Client: The target is a TNase-like domain-containing protein from Arcobacteraceae, possibly a single domain of it: MFIKKISTLIFIGLLSYLQADVLKGKVVGISDGDTIKILTQDDKLYKIRLNDIDAPEKSQAFGNKSKENLSNYIFGRYVTVEYKNIDRYQRILGTVYYQGEDINIQQVKDGFAWVYKQYSNKIEYYKAEVEAKATKRGLWMDNNPIEPWNYRKKNK

The starting design is an 86-residue minibinder: MKKLLAKVKKELARLFREGMDNEAFYALIESFYEMFMAKAEGKKKMLEDGEGGDEDEIKEEEEDLLAGAKEIKKIKEAMKKYMAAQ

A model of the two together, with the target as the first chain:
Amino acid sequence: MFIKKISTLIFIGLLSYLQADVLKGKVVGISDGDTIKILTQDDKLYKIRLNDIDAPEKSQAFGNKSKENLSNYIFGRYVTVEYKNIDRYQRILGTVYYQGEDINIQQVKDGFAWVYKQYSNKIEYYKAEVEAKATKRGLWMDNNPIEPWNYRKKNK
Amino acid sequence: MKKLLAKVKKELARLFREGMDNEAFYALIESFYEMFMAKAEGKKKMLEDGEGGDEDEIKEEEEDLLAGAKEIKKIKEAMKKYMAAQ
Repeated sequence: MFIKKISTLIFIGLLSYLQADVLKGKVVGISDGDTIKILTQDDKLYKIRLNDIDAPEKSQAFGNKSKENLSNYIFGRYVTVEYKNIDRYQRILGTVYYQGEDINIQQVKDGFAWVYKQYSNKIEYYKAEVEAKATKRGLWMDNNPIEPWNYRKKNK
Repeated sequence: MKKLLAKVKKELARLFREGMDNEAFYALIESFYEMFMAKAEGKKKMLEDGEGGDEDEIKEEEEDLLAGAKEIKKIKEAMKKYMAAQ
């Protein structure tokens, strides 16, 4: 029956979604504008690297402001982290959601992170970055801001 | 890679039809060009460092990314001409 086949496909799709790697916990640390720590309900501590974005380094212009902006959104709050990968530094590479809102893109929208062009395929992030530049938000107030990946090369 | 290029081109076509501001649209094309170039550079570094798996596959991925960048550059130049005619 056509209806049974459609219901089966929806159920299989739902199972795939339920198998997505999801972590929930309280934000107990903000390391910089793209790195946090969460404490899960089973008392495990996870280091999360905000996927698709690259925030200014701690020693870089806007580094402290980027960290503060992230802290204002999520420090001490319960978040959902969706992820597929862990990097070589044992950080979960994830998208952080608070109350259904994507916090990673919010850092870009506010002008406190760059889209990480080498890794991100998320078109909405590139659109958000262009808008932040056009409206001179955050780090885009600087006429010639330095990308964090280039800053890292200069300051080995 | 061909999927990413197709997705980018589809989105650019949609935004142009919807009347996105010309300067913002040009900046977005430039941002996508930089995306393809950055990804290609990442693949080149993997080959130089000996990282990753199949070198032939990584080389093919780099070539596809550079071809994508070339296509986006053509769109960028076409948009530049369009803007000059306005």

How does it sit on the target?

Consultant: The structures and the effect of each substitution are inferred from computer predictions, not measured. The binder has three helices and uses the first two to meet a helical face of the target and a neighboring loop.

From binder helix 1, Leu4 touches target Asn121, Lys7 and Glu11 lie against target Ile123, and Leu15 rests on target Lys127. That lysine also forms a salt bridge with binder Glu11 and sits near the like charge of binder Arg14.

From helix 2, Ala27, Leu28, Phe32 and Met35 together cover a largely nonpolar patch of target Ile123, Tyr126, Lys127 and Val130. At the loop, binder Glu34 meets target Lys117, and binder Ala38 meets target Lys117 and Gln118. Binder Lys39 hydrogen-bonds to target Asn121 and to the backbone of target Lys117, Gln118 and Ser120.

Client: What happens when the binder takes Phe25Leu and Glu62Lys?

Consultant: The pair is computed to be favorable, and both substitutions are carried forward. Neither position 25 in helix 2 nor position 62 in helix 3 keeps in contact with the target, before or after. Binder Lys45 now approaches target Lys153, but these are like charges, so the contacts do not explain the gain.

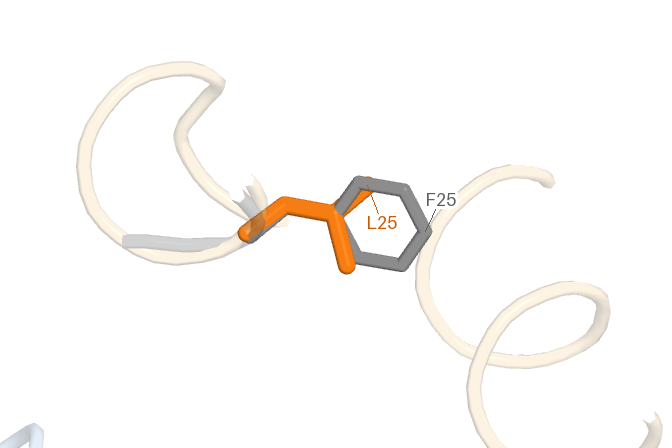
Phe25Leu is shown with the old side chain gray and the new one orange; target residues, blue in close-ups, are too distant to appear here. In every panel, a dashed line is a polar contact in that particular model; the description keeps to bonds found in a majority of the models.

Client: On that background, how do Met35Phe and Lys45Trp in helix 2 fare?

Consultant: Predicted affinity is far lower. Met35 lies against target Tyr126 and Lys45 near target Lys153, but the mutant cannot be placed reliably, so its contacts are unknown. A rigid ring may fit poorly where flexible methionine sits, though either substitution could be responsible.

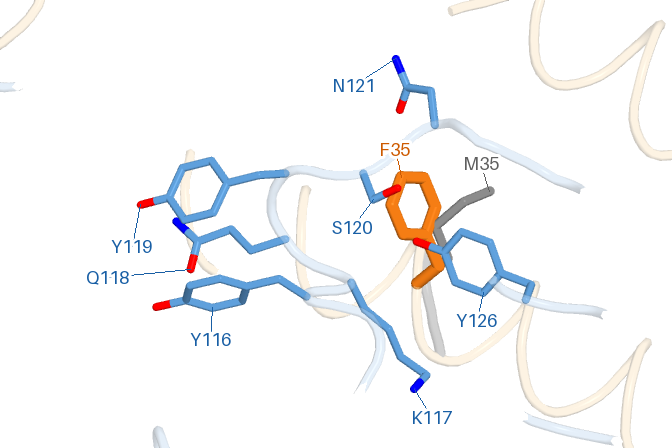
Met35Phe is overlaid on the earlier pose, beside target Tyr126 and residues Tyr116 to Asn121.

Client: What about Glu11Ile in helix 1, together with Lys45Gln?

Consultant: They are expected to hurt badly. Ile11 still touches target Ile123 but cannot form glutamate's salt bridge to target Lys127. Several like-charge approaches disappear too: binder Glu11 with target Glu124, binder Arg14 with target Lys127, and binder Lys45 with target Lys153. Losing the salt bridge may outweigh that relief, although this mutant does not separate the two substitutions.

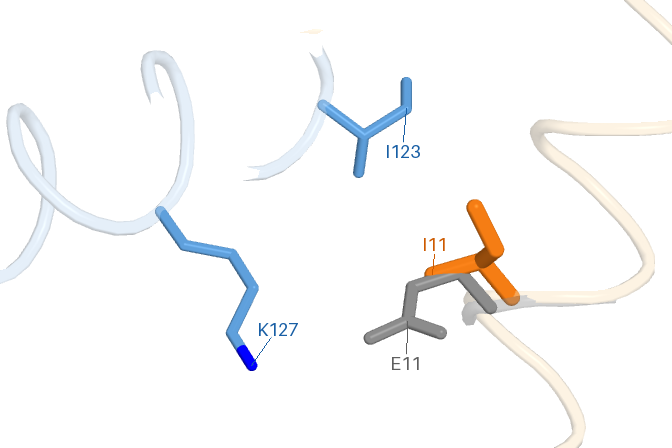
Glu11Ile appears with target Ile123 and Lys127.

Client: And Lys39Leu with Lys45Arg, both in helix 2?

Consultant: That mutant is predicted to be strongly deleterious. In the best design so far, Lys39 hydrogen-bonds to target Asn121 and the backbone of target Gln118 and Ser120. Leucine's side chain has no donor and only grazes the loop, while Arg45 makes no lasting contact. Binder Glu11 and Met35 gain packing on target Lys127 and Asn121 respectively, but binder Leu15 and Glu34 lose theirs. The missing hydrogen bonds seem the likeliest cause.

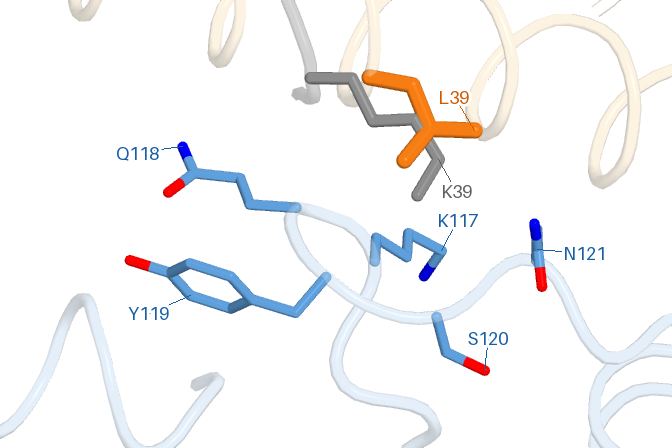
Lys39Leu is drawn beside the target loop from Lys117 to Asn121.

Client: How does Leu28Gln plus Lys39Tyr, in the same helix, compare?

Consultant: It is computed to be highly unfavorable, and no dependable arrangement emerges. Leu28 normally nestles against target Tyr126, Lys127 and Val130, where a polar amide would probably be costly to bury. Tyrosine may also be too bulky to reproduce lysine's bonds to the target loop. Their shares of the loss cannot be told apart.

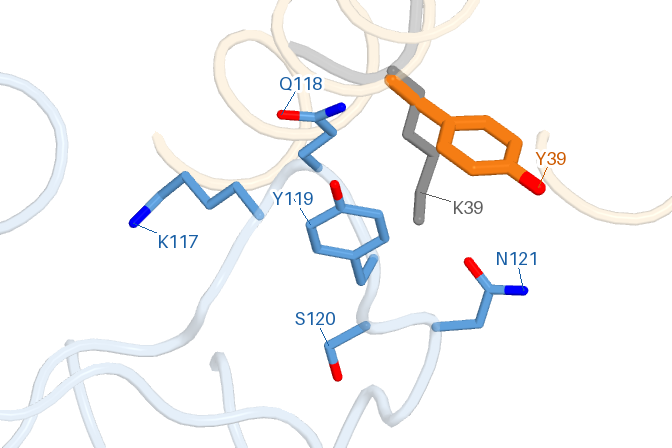
Lys39Tyr is superimposed on the earlier pose, with target residues Lys117 to Asn121.

Client: Suppose Leu15His in helix 1 is combined with Lys39Gln.

Consultant: Predicted affinity is much lower. Yet His15 rests on target Lys127 as leucine does, and Gln39 hydrogen-bonds to target Asn121 and the backbone of target Lys117 and Ser120. Elsewhere, binder Glu11 loses its salt bridge to target Lys127. A neutral amide may hold the loop less well than a charged amine, or histidine may disturb the nearby salt bridge.

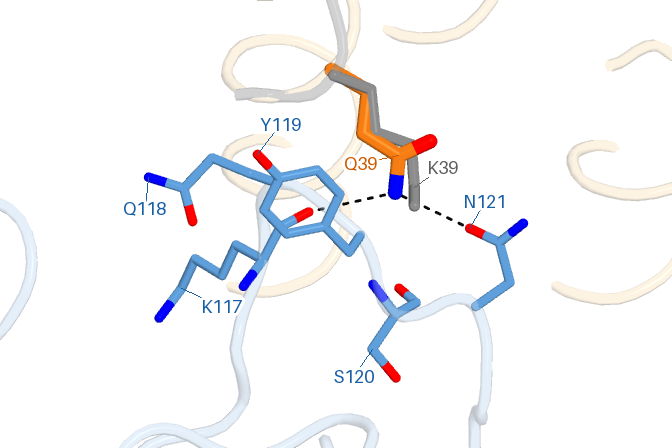
Lys39Gln is shown with the target loop, including Lys117, Ser120 and Asn121.

Client: What do Leu4Arg and Glu11Gln do in helix 1?

Consultant: Together they are expected to hurt greatly. Leu4 ordinarily touches target Asn121, and Glu11 meets target Ile123 and Lys127, but the mutant's placement is too uncertain to read new contacts. Both substitutions make a lysine-rich helix more positive, which might suit the surroundings of target Lys127 poorly.

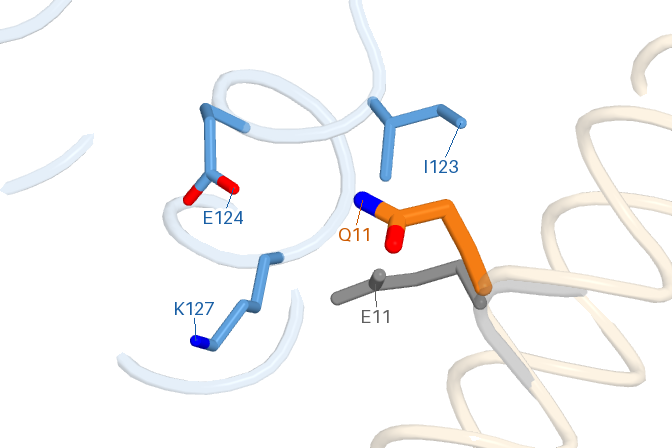
Glu11Gln appears with target Ile123, Glu124 and Lys127.

Client: What about Ala38Asn alone, in helix 2?

Consultant: It is predicted to be deleterious. In the best design so far, Ala38 touches target Lys117, while asparagine reaches target Gln118 as well. Added contact is therefore no guarantee of improvement. One reading is that the space beside the loop suits a small side chain; another is that asparagine supports a helix less well than alanine.

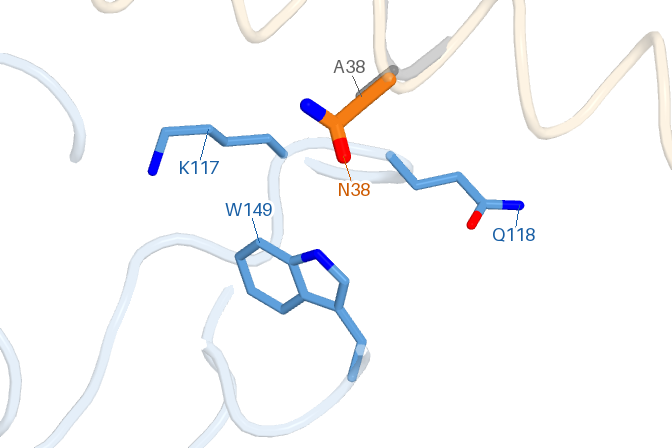
Ala38Asn is drawn with target Lys117, Gln118 and Trp149.

Client: And Met35Tyr by itself?

Consultant: This substitution is computed to be very unfavorable. Methionine lies against target Tyr126, whereas the tyrosine mutant has no trustworthy position on the target. Here the loss belongs to position 35 alone. Along with the phenylalanine mutant, it suggests a space that accepts a slim, flexible chain more readily than an aromatic ring.

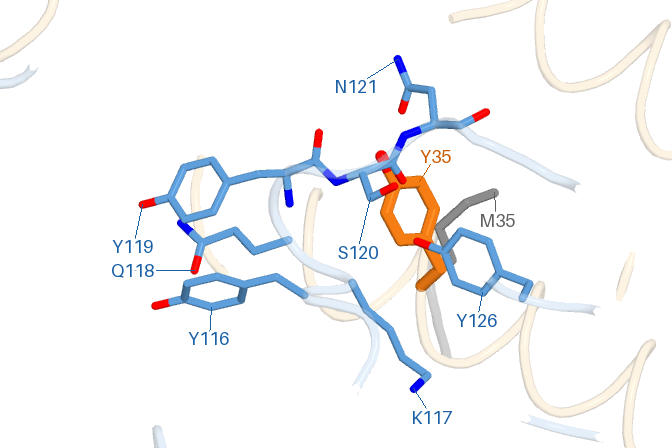
Met35Tyr is laid over the earlier pose, near target Tyr126 and residues Tyr116 to Asn121.

Client: What is the effect of Lys39Glu?

Consultant: Predicted affinity is far lower, and the complex is too uncertain to interpret. Lysine can donate hydrogen bonds to backbone carbonyls in the target loop, while a carboxylate cannot and would tend to repel those oxygens. This mutant isolates position 39, and a preference there for a positively charged donor would also fit the leucine, tyrosine and glutamine results.

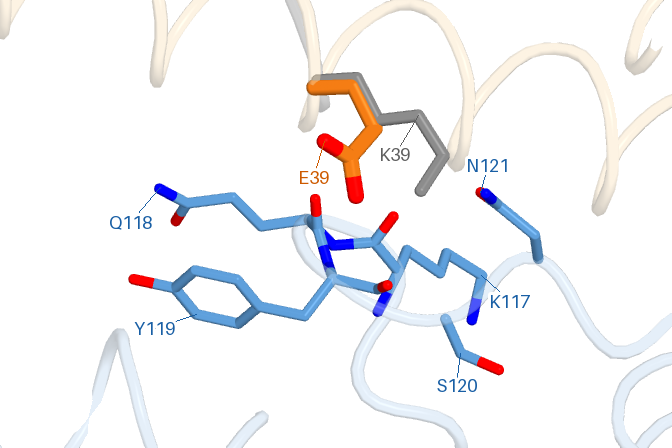
Lys39Glu is overlaid on the earlier pose, alongside target residues Lys117 to Asn121.

Client: How does Ser31Gly, within helix 2, turn out?

Consultant: It is expected to hurt severely. Serine only brushes target Lys117, Tyr126, Glu129 and Val130. Glycine keeps just a faint contact with target Tyr126, while binder Ala27 settles against target Val130. Such modest shifts hardly explain the loss. Glycine's flexibility may loosen the helix that carries much of the interface.

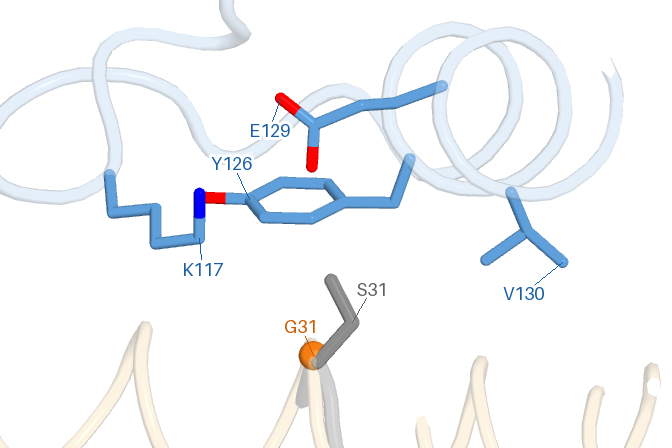
Ser31Gly is shown with target Lys117, Tyr126, Glu129 and Val130.

Client: What about Ala24Leu, near the start of helix 2?

Consultant: It is predicted to be beneficial and joins the best design so far. Alanine scarcely reaches target Val130, whereas leucine lies against both Val130 and Glu131 of the target. The longer nonpolar chain probably extends the buried patch beside binder Leu28. Binder Glu11 also no longer sits close to the like charge of target Glu124.

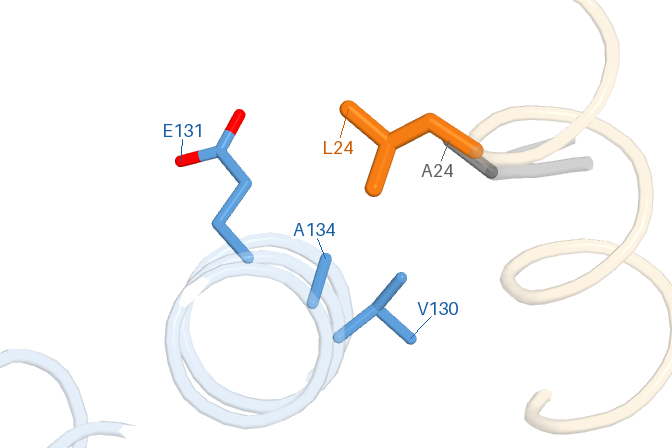
Ala24Leu appears with target Val130, Glu131 and Ala134.

Client: With Leu24 in place, what does Ala38Pro do?

Consultant: That is computed to be strongly unfavorable. Proline keeps alanine's contact with target Lys117 and adds target Gln118, but binder Lys39 loses its hydrogen bond to that glutamine's backbone. Binder Glu11 also comes off target Ile123, and binder Leu28 off target Tyr126. Proline lacks the backbone amide hydrogen a helix relies on, so a distortion of helix 2 could account for these scattered losses.

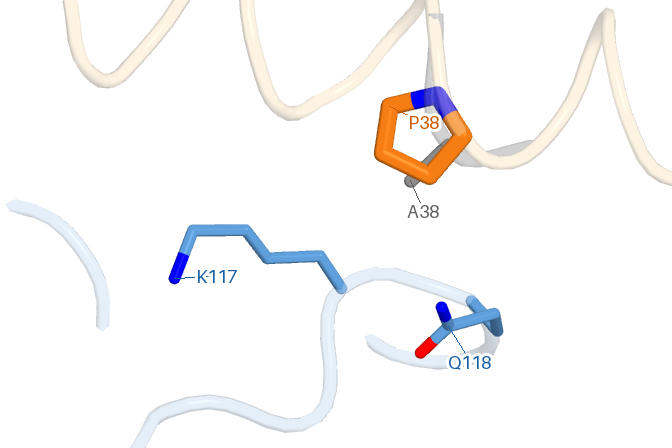
Ala38Pro is drawn beside target Lys117 and Gln118.

Client: And Leu12Ile in helix 1?

Consultant: It is predicted to be neutral, so Leu12 stays. Neither side chain has a persistent contact with the target, and exchanging nonpolar residues of equal size apparently disturbs little.

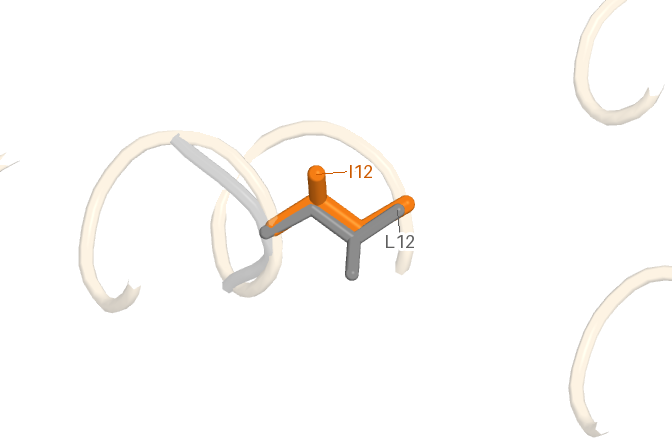
Leu12Ile is shown with no target residue near enough to draw.

Client: How do Glu61Gln and Lys81Ala in helix 3 fare?

Consultant: Predicted affinity is essentially unchanged, and neither is kept. Both positions stay off the interface before and after, which probably explains why removing this pair of charges matters so little.

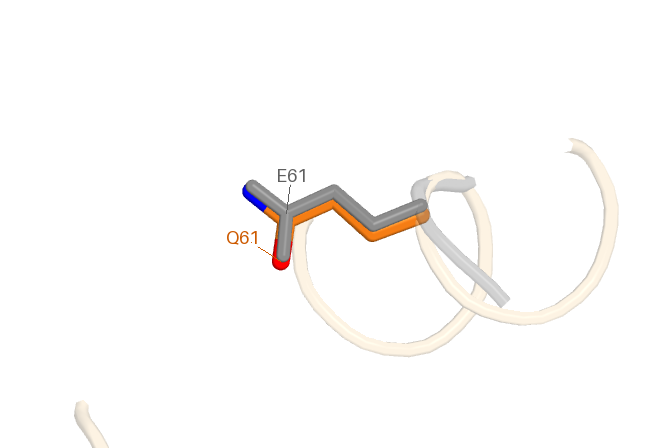
Glu61Gln appears without any target residue in range.

Client: What happens with Leu24Glu?

Consultant: It is expected to hurt. Glutamate gives up leucine's contacts with target Val130 and Glu131 and touches target Ala134 instead. A carboxylate is plausibly a poor partner for both a nonpolar valine and another glutamate. Given the alanine result, this position seems to reward reach and nonpolar character together.

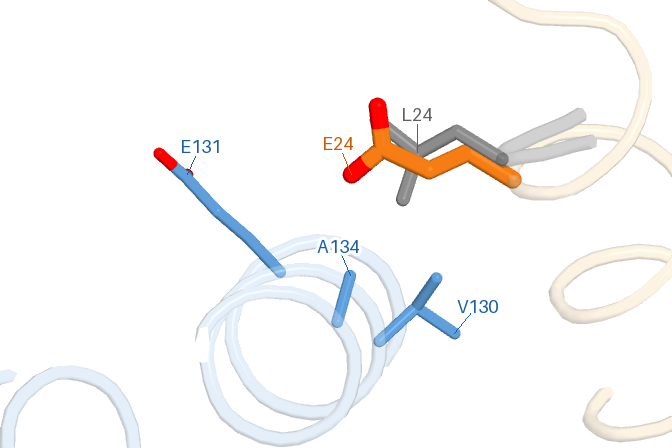
Leu24Glu is drawn with target Val130, Glu131 and Ala134.

Client: What about Ala6Lys in helix 1 with Glu23Lys in helix 2?

Consultant: The pair is computed to be neutral and is not carried forward. Neither position engages the target in either form. Binder Leu28 loses its contact with target Lys127, with no evident net cost.

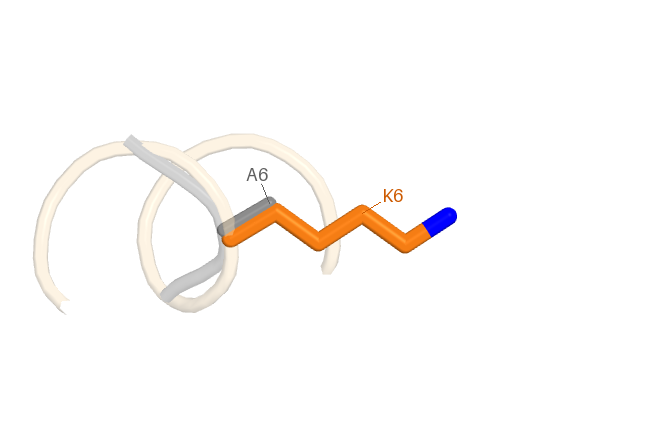
Ala6Lys is shown with no target residue close by.

Client: And Leu4Phe in helix 1?

Consultant: It is expected neither to help nor to hurt, so Leu4 remains. Phenylalanine touches target Asn121 just as leucine does, suggesting room for a ring at this edge. Binder Glu11 moves near target Glu124 again and binder Lys39 loses its bond to the backbone of target Gln118, shifts that appear to be tolerated.

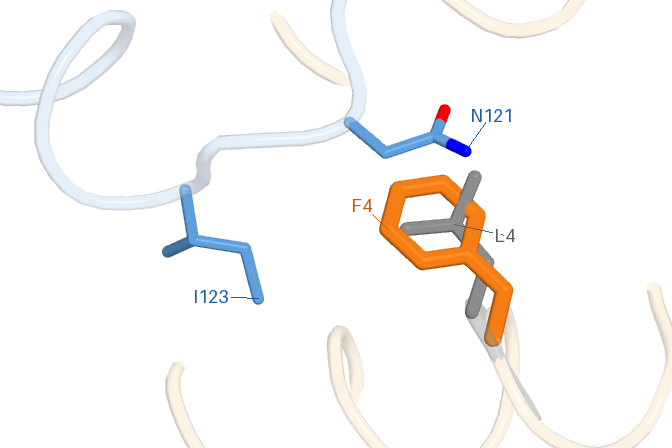
Leu4Phe appears with target Asn121 and Ile123.

Client: Which design comes out best overall?

Consultant: The one carrying Ala24Leu, Phe25Leu and Glu62Lys. Its predicted affinity is higher than the starting design's, and its interface is modelled with confidence. Its sequence is: MKKLLAKVKKELARLFREGMDNELLYALIESFYEMFMAKAEGKKKMLEDGEGGDEDEIKEEKEDLLAGAKEIKKIKEAMKKYMAAQ

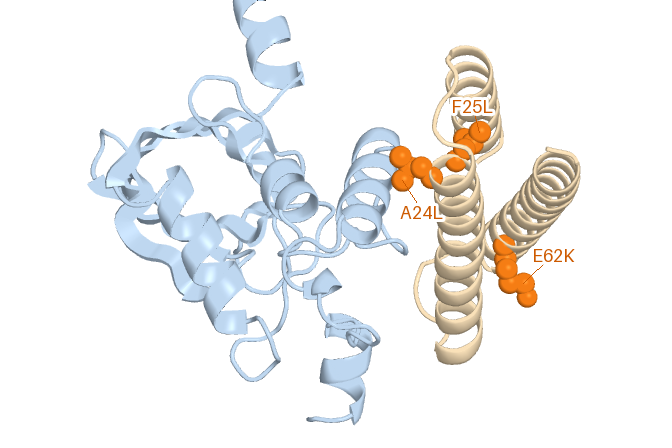
The whole final complex shows the target in pale blue and the binder in pale orange, with the side chains from Ala24Leu, Phe25Leu and Glu62Lys as orange spheres.

Client: So what does this target want from a binder?

Consultant: The predictions favor a helix that lays nonpolar side chains across target Ile123, Tyr126, Lys127 and Val130. Binder Leu24, Leu28, Phe32 and Met35 do that here. Single substitutions support leucine over alanine or glutamate at 24, and methionine over tyrosine at 35; the case for Leu28 and Phe32 rests mainly on their contacts. At the target loop from Lys117 to Asn121, they favor binder Lys39 as a charged hydrogen-bond donor, with a small alanine at 38.

Helix 1 adds cover for target Ile123 through binder Lys7, Val8 and Glu11, while binder Leu15 and the loop residue Met20 meet target Lys127. Glutamate looks preferable at 11, although it is never replaced alone and its salt bridge is absent from the final structure. Binder position 4 accepts leucine or phenylalanine, and several positions off the interface tolerate change.

The predictions argue against an aromatic ring at binder position 35, a negative charge at 24 or 39, and residues likely to weaken helix 2: glycine in place of Ser31, or asparagine or proline in place of Ala38.